The starting design is a 67-residue minibinder that lays its second helix against the target, a DUF306 domain-containing protein.

Starting design: DFEDYFEGYSKKSVKDLVRVLKKELKKAKSYEERKEIFTDIVAVFINFGSEEEAKEMIKNFEDEIRQ

Target: MKTLNTFVMLCIAIFTLSCASTKNTNSTALYDTTWELEYLTGPRIAFDGLFPDKKPYITFDKTNGVVSGNNGCNGYSAPFTIKNNNITFGEPGPSTLMYCGEGEVFFLNTIKKVNKFNVDSKGKLHLMLDDLTMMTFKKQ

The two are predicted to dock like this:
Amino acid sequence: MKTLNTFVMLCIAIFTLSCASTKNTNSTALYDTTWELEYLTGPRIAFDGLFPDKKPYITFDKTNGVVSGNNGCNGYSAPFTIKNNNITFGEPGPSTLMYCGEGEVFFLNTIKKVNKFNVDSKGKLHLMLDDLTMMTFKKQ
Amino acid sequence: DFEDYFEGYSKKSVKDLVRVLKKELKKAKSYEERKEIFTDIVAVFINFGSEEEAKEMIKNFEDEIRQ
Repeated sequence: MKTLNTFVMLCIAIFTLSCASTKNTNSTALYDTTWELEYLTGPRIAFDGLFPDKKPYITFDKTNGVVSGNNGCNGYSAPFTIKNNNITFGEPGPSTLMYCGEGEVFFLNTIKKVNKFNVDSKGKLHLMLDDLTMMTFKKQ
Repeated sequence: DFEDYFEGYSKKSVKDLVRVLKKELKKAKSYEERKEIFTDIVAVFINFGSEEEAKEMIKNFEDEIRQ
């Protein structure tokens, strides 16, 4: 019976170390890849119609605090800040123009309003407004 | 037909779009389906409505989707 108690205490210690490791994976995973948009909240009937040529994609630059990529039509860049799982996107940098359809507008309006992020166990990035998943990205 | 309401946001009345989505929300059976439709309503207010209306809907989020 006493050896069983020692074994149980050892298992508890291993469990706590695993939890600590999981905590750091979320922010590290954000920076190691380019993220391709696969879901944008709103009426769903037109995702391929919103982005007929190319789906939006973004990459996070940790050193400069800038996200960059493409909004489905034009280049996209913006500053970002992260505190724990909170994220804020600033005003987009200079981009070329213009009339590329409504997908670009919905992308820009939505990403400006998100305030949280999560990289899930399937390796997908969720940008959220509180508990609402507004955008989902897959790794390229 | 509901599909016409979703072809072009700039051509539809925001009020009519929200009305359709709220009807779909009441007919939805699962928590996940209700959450998706509610998120779509919030997105409509973000893009076409007032920020104050979106904030109010987010505050009532759990009450709107738990029925």

Along that helix, binder T39, D40 and A43 meet the target's T41–G42 loop, while I46, N47 and F48 face a target helix bearing F106, N109 and K113. Binder F38, V42, I58 and F61 cover target L129 and L132, and the N-terminal loop reaches target P43 and I45. Every structure and outcome here is computed, not measured. Each step mutates the best design so far, and residues belong to the binder unless marked as the target's.

Is T39V+D40Y a good or a bad idea for binding? A bad one: predicted binding drops sharply. Both original residues hydrogen-bond to target T41, and D40 also bonds to the backbone of target G42. The variant has no reliable pose, perhaps because that loop tolerates lost polar groups or added bulk poorly.

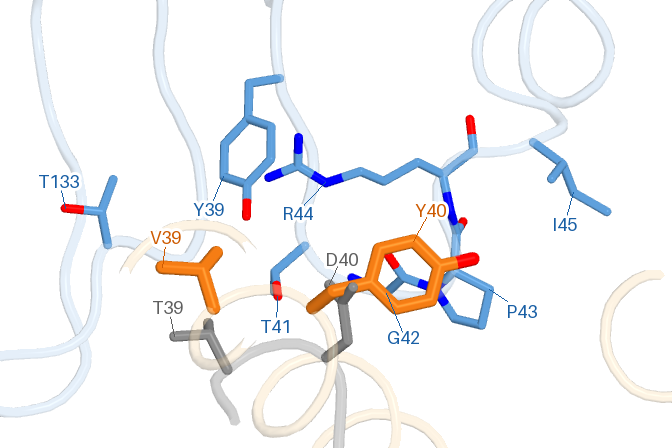
T39V+D40Y is laid onto the earlier pose near target T41 and G42, with old side chains gray, new ones orange and target residues blue. Dashes in these pictures mark polar contacts in a single prediction; only those that persist from model to model count as bonds in the text.

True or false: E7W+T39L leaves binding about the same? False; predicted binding is far worse. E7 has no lasting contact, whereas T39 rests against target T41 and L132. Leucine may crowd that spot, but the variant cannot be placed confidently, and tryptophan could share the blame.

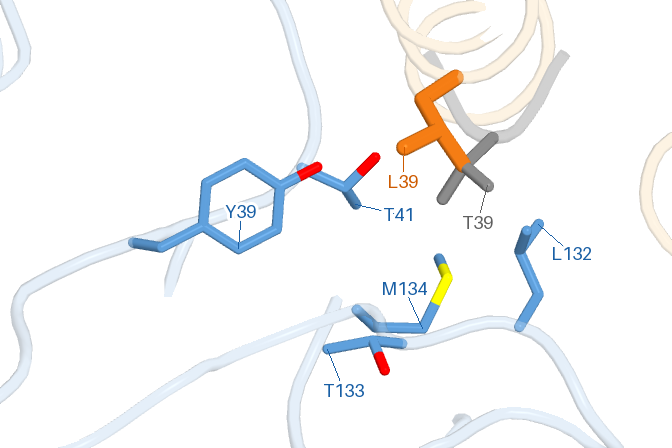
T39L is shown beside target T41 and L132.

In which direction does F38L+A43L push binding? Steeply downward, by prediction. F38 lies against target L132, and A43 against target T41. No dependable pose emerges; shrinking the first side chain may leave a gap, and enlarging the second may hold the helix away.

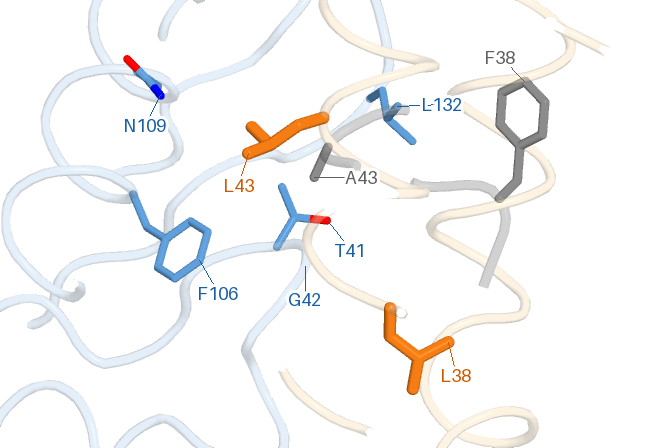
F38L+A43L is shown with target T41, F106 and L132.

Does E7A+V42A improve binding? No, predicted binding is worse. Of the two original residues, only V42 steadily touches the target, at its L132. Alanine would offer that leucine less nonpolar surface, although the variant's placement is too uncertain to confirm this.

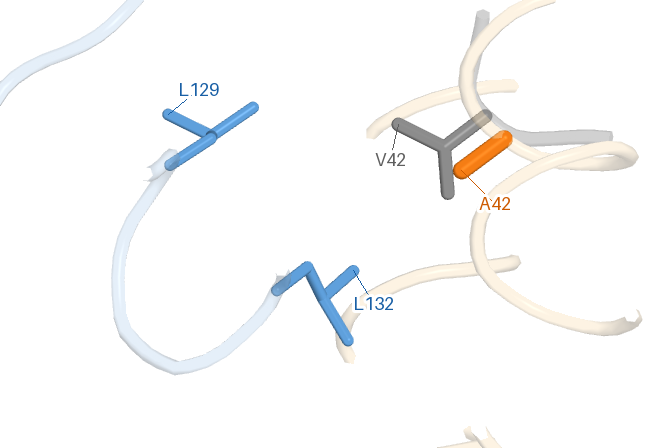
V42A is shown near target L129 and L132.

Does the D4N+F61K variant bind more tightly or more loosely? More tightly, by prediction, and both mutations carry forward. Like phenylalanine, K61 presses against target L132, but its charged tip adds a salt bridge to target D131, and K35 gains one there too. Position 4 has no steady contact either way, so charge pairing is the likelier explanation, though it is not isolated.

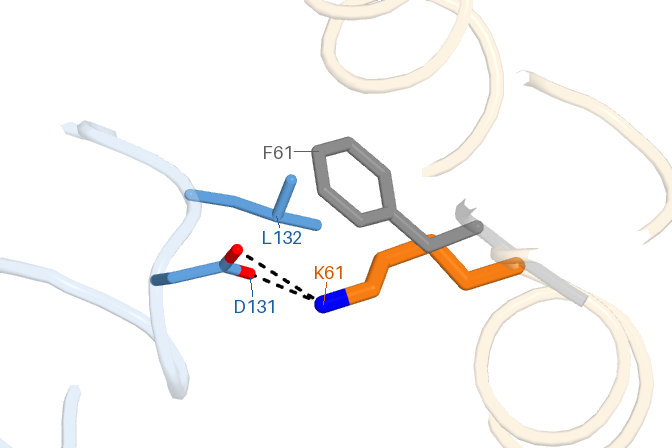
F61K is shown beside target D131 and L132.

Is D1N+I58L a good or a bad idea? A good one: predicted affinity rises, making this the best design so far. Position 1 stays free, and L58 touches target L129 as isoleucine does. Leucine's shape may fit better, but the contacts do not explain the gain.

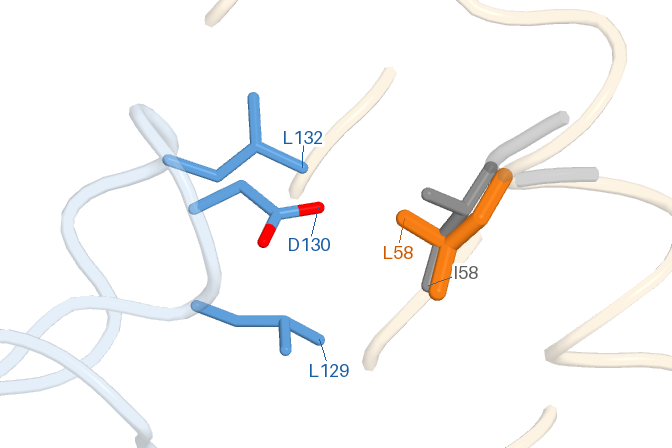
I58L is shown near target L129 and L132.

True or false: the K35N+K61L variant binds about as well as the best design so far? False; it is predicted to bind much worse. Both lysines form salt bridges with target D131 and lean on target L132, and K35 also hydrogen-bonds to that aspartate's backbone. The variant finds no convincing pose, plausibly because neither replacement supplies a positive charge.

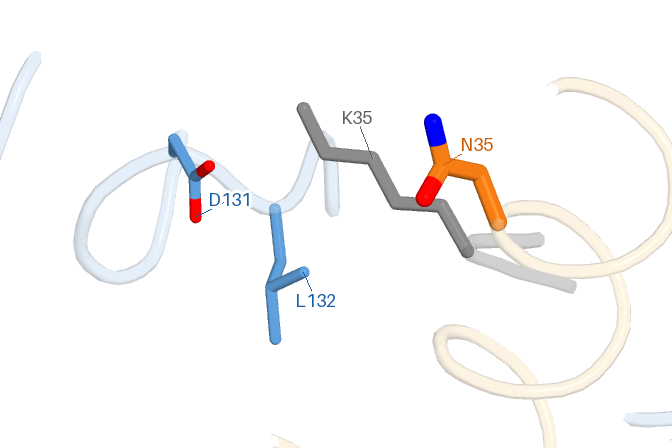
K35N is laid onto the earlier pose beside target D131 and L132.

Which way does G8M+E24I push binding? Nowhere much, by prediction, and it is not kept. Position 8 remains out of steady contact. Isoleucine gives up E24's salt bridge to target R44, but E36 and D40 pair with that arginine instead, which may compensate. Some packing on target P43 disappears, while F6 gains target L50.

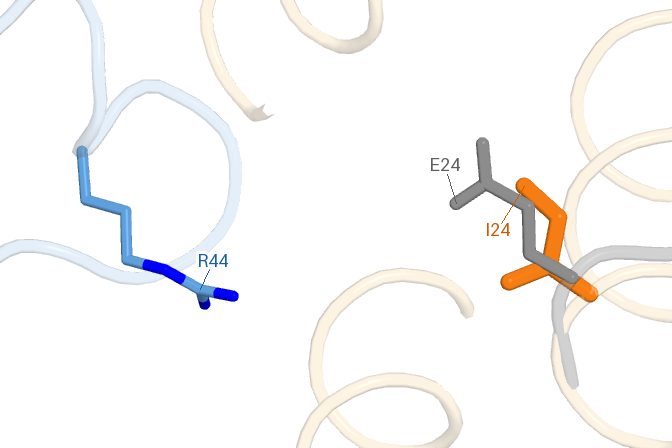
E24I is shown with target R44.

Does D40N+N47I make the design bind better? No, predicted binding falls greatly, leaving no trustworthy pose. D40 hydrogen-bonds to the backbone of target G42, and N47 rests on target F106 while bonding to target N109. Isoleucine's side chain cannot make that bond, though either mutation could be responsible.

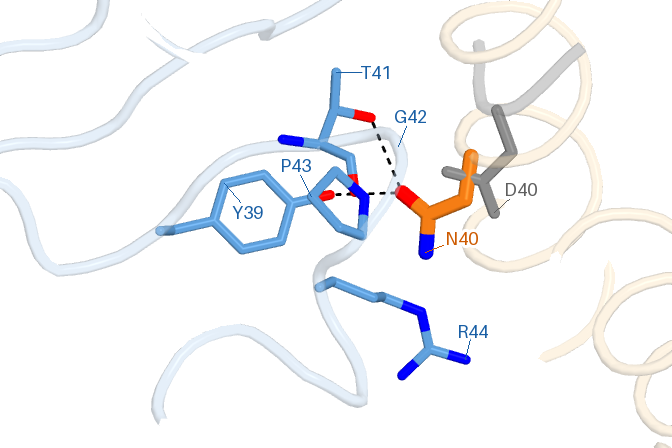
D40N is shown beside target G42, P43 and R44.

Does A43S+N47E tighten or loosen binding? It is predicted to loosen it. S43 adds a hydrogen bond to the backbone of target T41, and E47 keeps asparagine's partners while adding target T110. However, D40 trades its packing on target G42 and P43 for a salt bridge to target R44. The new bonds may not repay the lost packing and the cost of stripping water from polar groups.

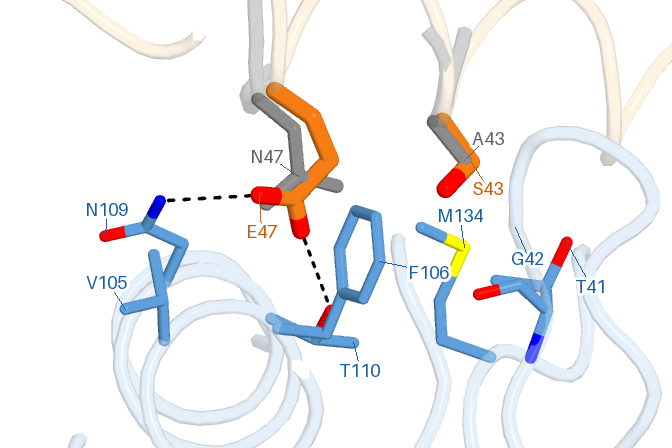
A43S+N47E is shown with target T41, F106, N109 and T110.

Is Y5V+N47F a good or a bad idea? A bad one, with a large predicted loss. F47 touches target P43, F106 and T110 but forfeits the hydrogen bond to target N109. The binder shifts, and position 5 moves from target P43 to V105. Extra nonpolar contact may be a poor substitute for a bond that orients the helix.

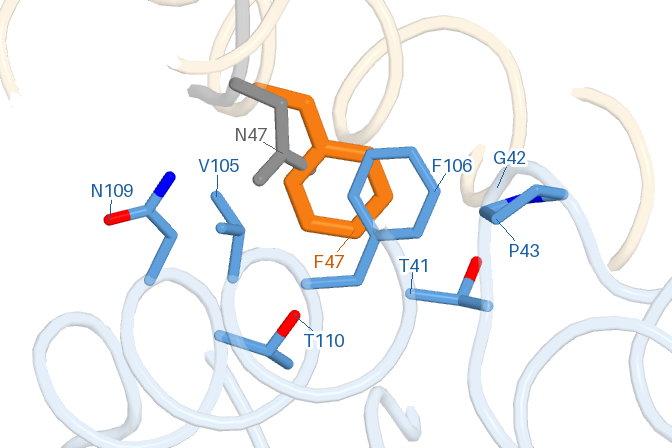
N47F is shown among target P43, F106, N109 and T110.

True or false: G8K+V44M leaves binding about equal? False; predicted binding is weaker. K8 finds no steady partner. M44 keeps valine's contact with target P43, but L21 and D40 lose theirs, suggesting that the longer side chain displaces its neighbors.

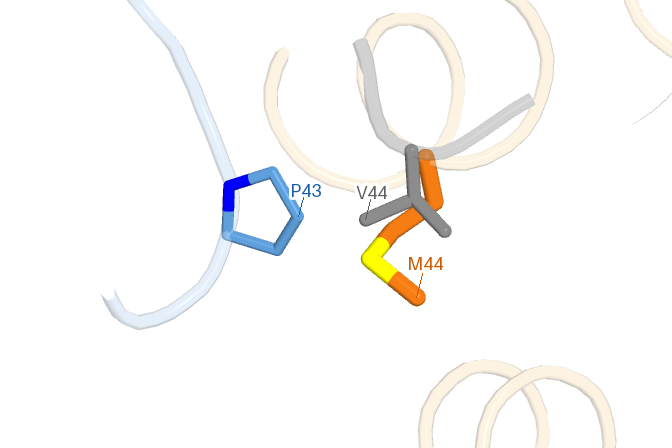
V44M is shown beside target P43.

In which direction does D40Y+A43V move binding? Far downward, by prediction. V43 still touches target T41 and Y40 target G42, but position 40 loses its hydrogen bond and its contact with target P43. The E24 salt bridge to target R44 also breaks. Added bulk probably disturbs the fit against this loop.

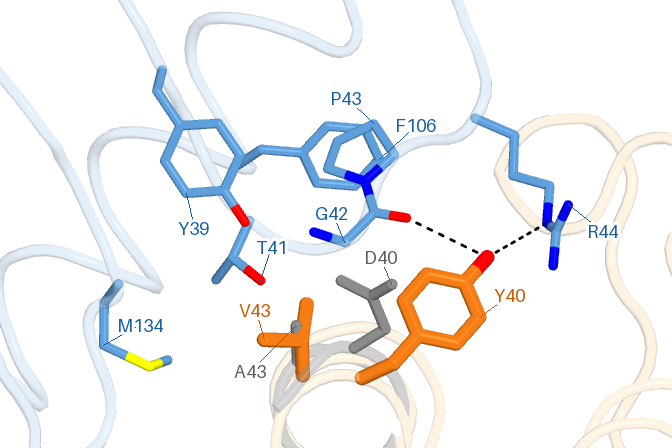
D40Y+A43V is shown with target T41, G42 and P43.

Does T39H+I46K strengthen binding? No, it is predicted to be far weaker, with no reliable pose. T39 sits against target T41 and L132, and I46 against target N109 and K113. Histidine may be too large, and the new lysine may be repelled by target K113.

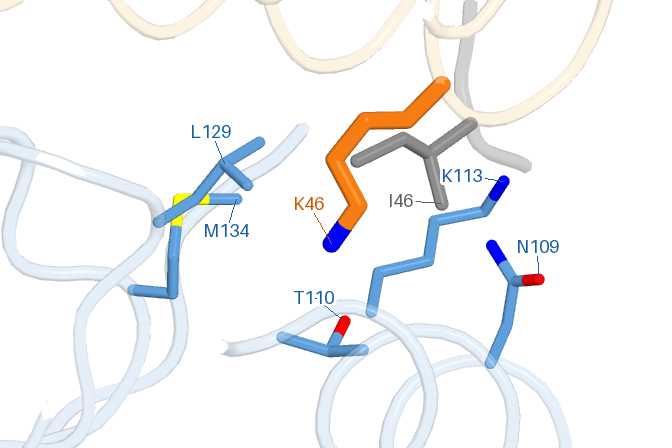
I46K is shown near target N109 and K113.

Does the L58Y+K61Y variant hold on more tightly or more loosely? Much more loosely, by prediction. Position 58 switches from target L129 to L132, while Y61 loses both the salt bridge to target D131 and the packing on target L132. Two bulky rings seem to fit this patch poorly.

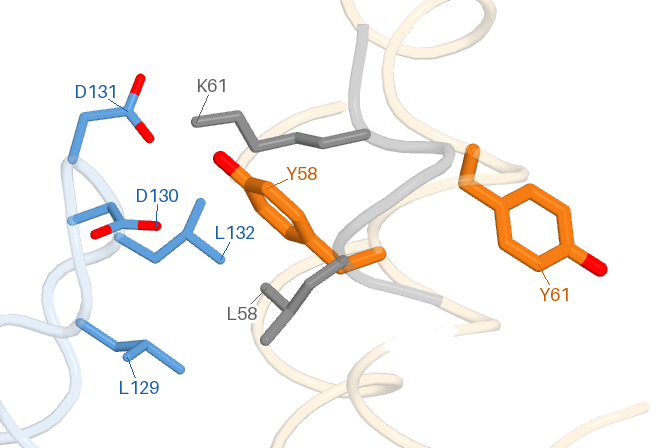
L58Y+K61Y is shown with target L129, D131 and L132.

Is S10E+M57F a good or a bad idea? A good one: predicted binding improves, and both mutations are kept. Neither position steadily touches the target before or after, so direct contacts offer no explanation. An effect on the binder's own shape is possible.

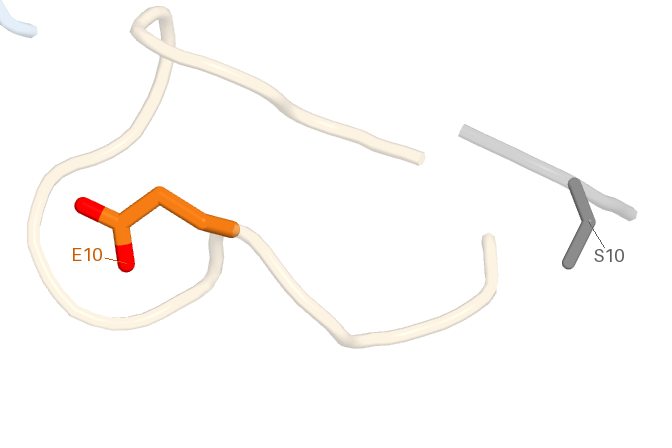
S10E is shown with the old binder laid onto the new pose and no target residue close enough to draw.

True or false: Y5S+I65A makes little difference to binding? False; predicted binding is far worse. In the best design so far, Y5 lies against target E102 and F106 and forms a backbone-to-backbone hydrogen bond with target A46, whereas I65 only grazes target L132. All these contacts vanish, the binder moves, and E7 loses its backbone bond to target R44. The tyrosine ring may help seat the whole loop.

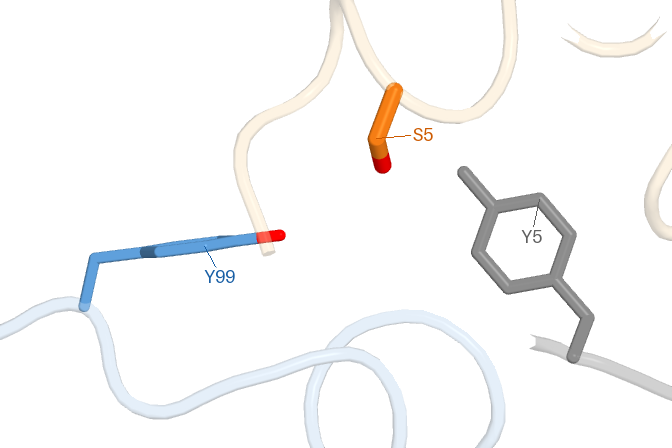
Y5S is shown near target Y99, with the old binder laid onto the new pose.

Which way does D40K+N47D push binding? Downward, by prediction. D47 retains asparagine's contacts with target F106 and N109 and adds a salt bridge to target R44. Yet position 40 loses target P43, and E7 loses its backbone bond to target R44. A poorer fit along the loop may outweigh the new charge pair.

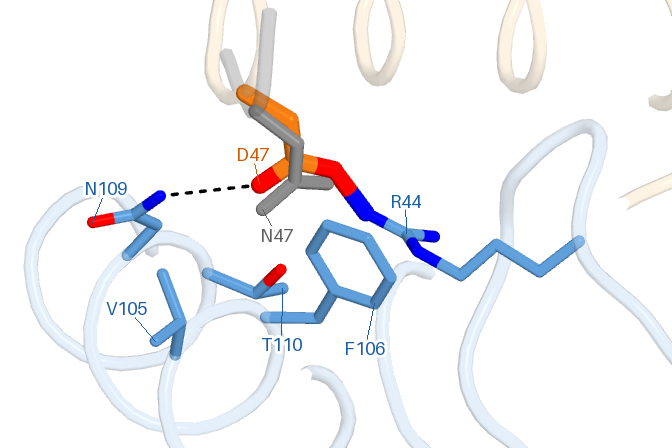
N47D is shown with target R44, F106 and N109.

The best design overall carries D1N+D4N+S10E+M57F+I58L+F61K. Its interface is modelled with confidence, and it is predicted to bind far better than the start.

Final design: NFENYFEGYEKKSVKDLVRVLKKELKKAKSYEERKEIFTDIVAVFINFGSEEEAKEFLKNKEDEIRQ

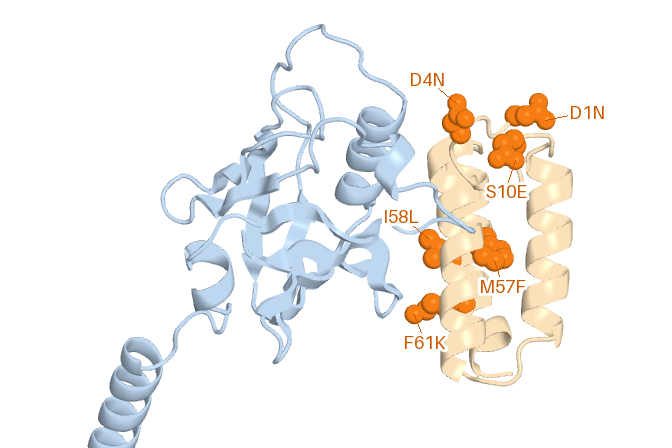
The final complex is shown with the target pale blue, the binder pale orange and the side chains changed from the start as orange spheres.

Because the mutations come in pairs, preferences at single positions remain inferences. Around target L129, D131 and L132, the predictions favor nonpolar packing from F38 and L58, alongside lysines at 35 and 61 that can both cover a leucine and reach the aspartate. Against the target's T41–P43 loop, they favor compact side chains: T39, D40, A43 and V44.

At the target's helix, the favored arrangement has nonpolar I46 and F48, a neutral amide at 47 bonding to target N109, and acidic E51 pairing with target K113. In the binder's loop, aromatic Y5, F6 and Y9 supply packing, while the backbone at 5 and 7 bonds to target A46 and R44.

The predictions argue against adding bulk beside the target's loop, removing both lysines near target D131, putting tyrosines at both 58 and 61, placing positive charge at 46, or replacing Y5 or N47. They favor preserving the close fit over adding polar bonds at its expense.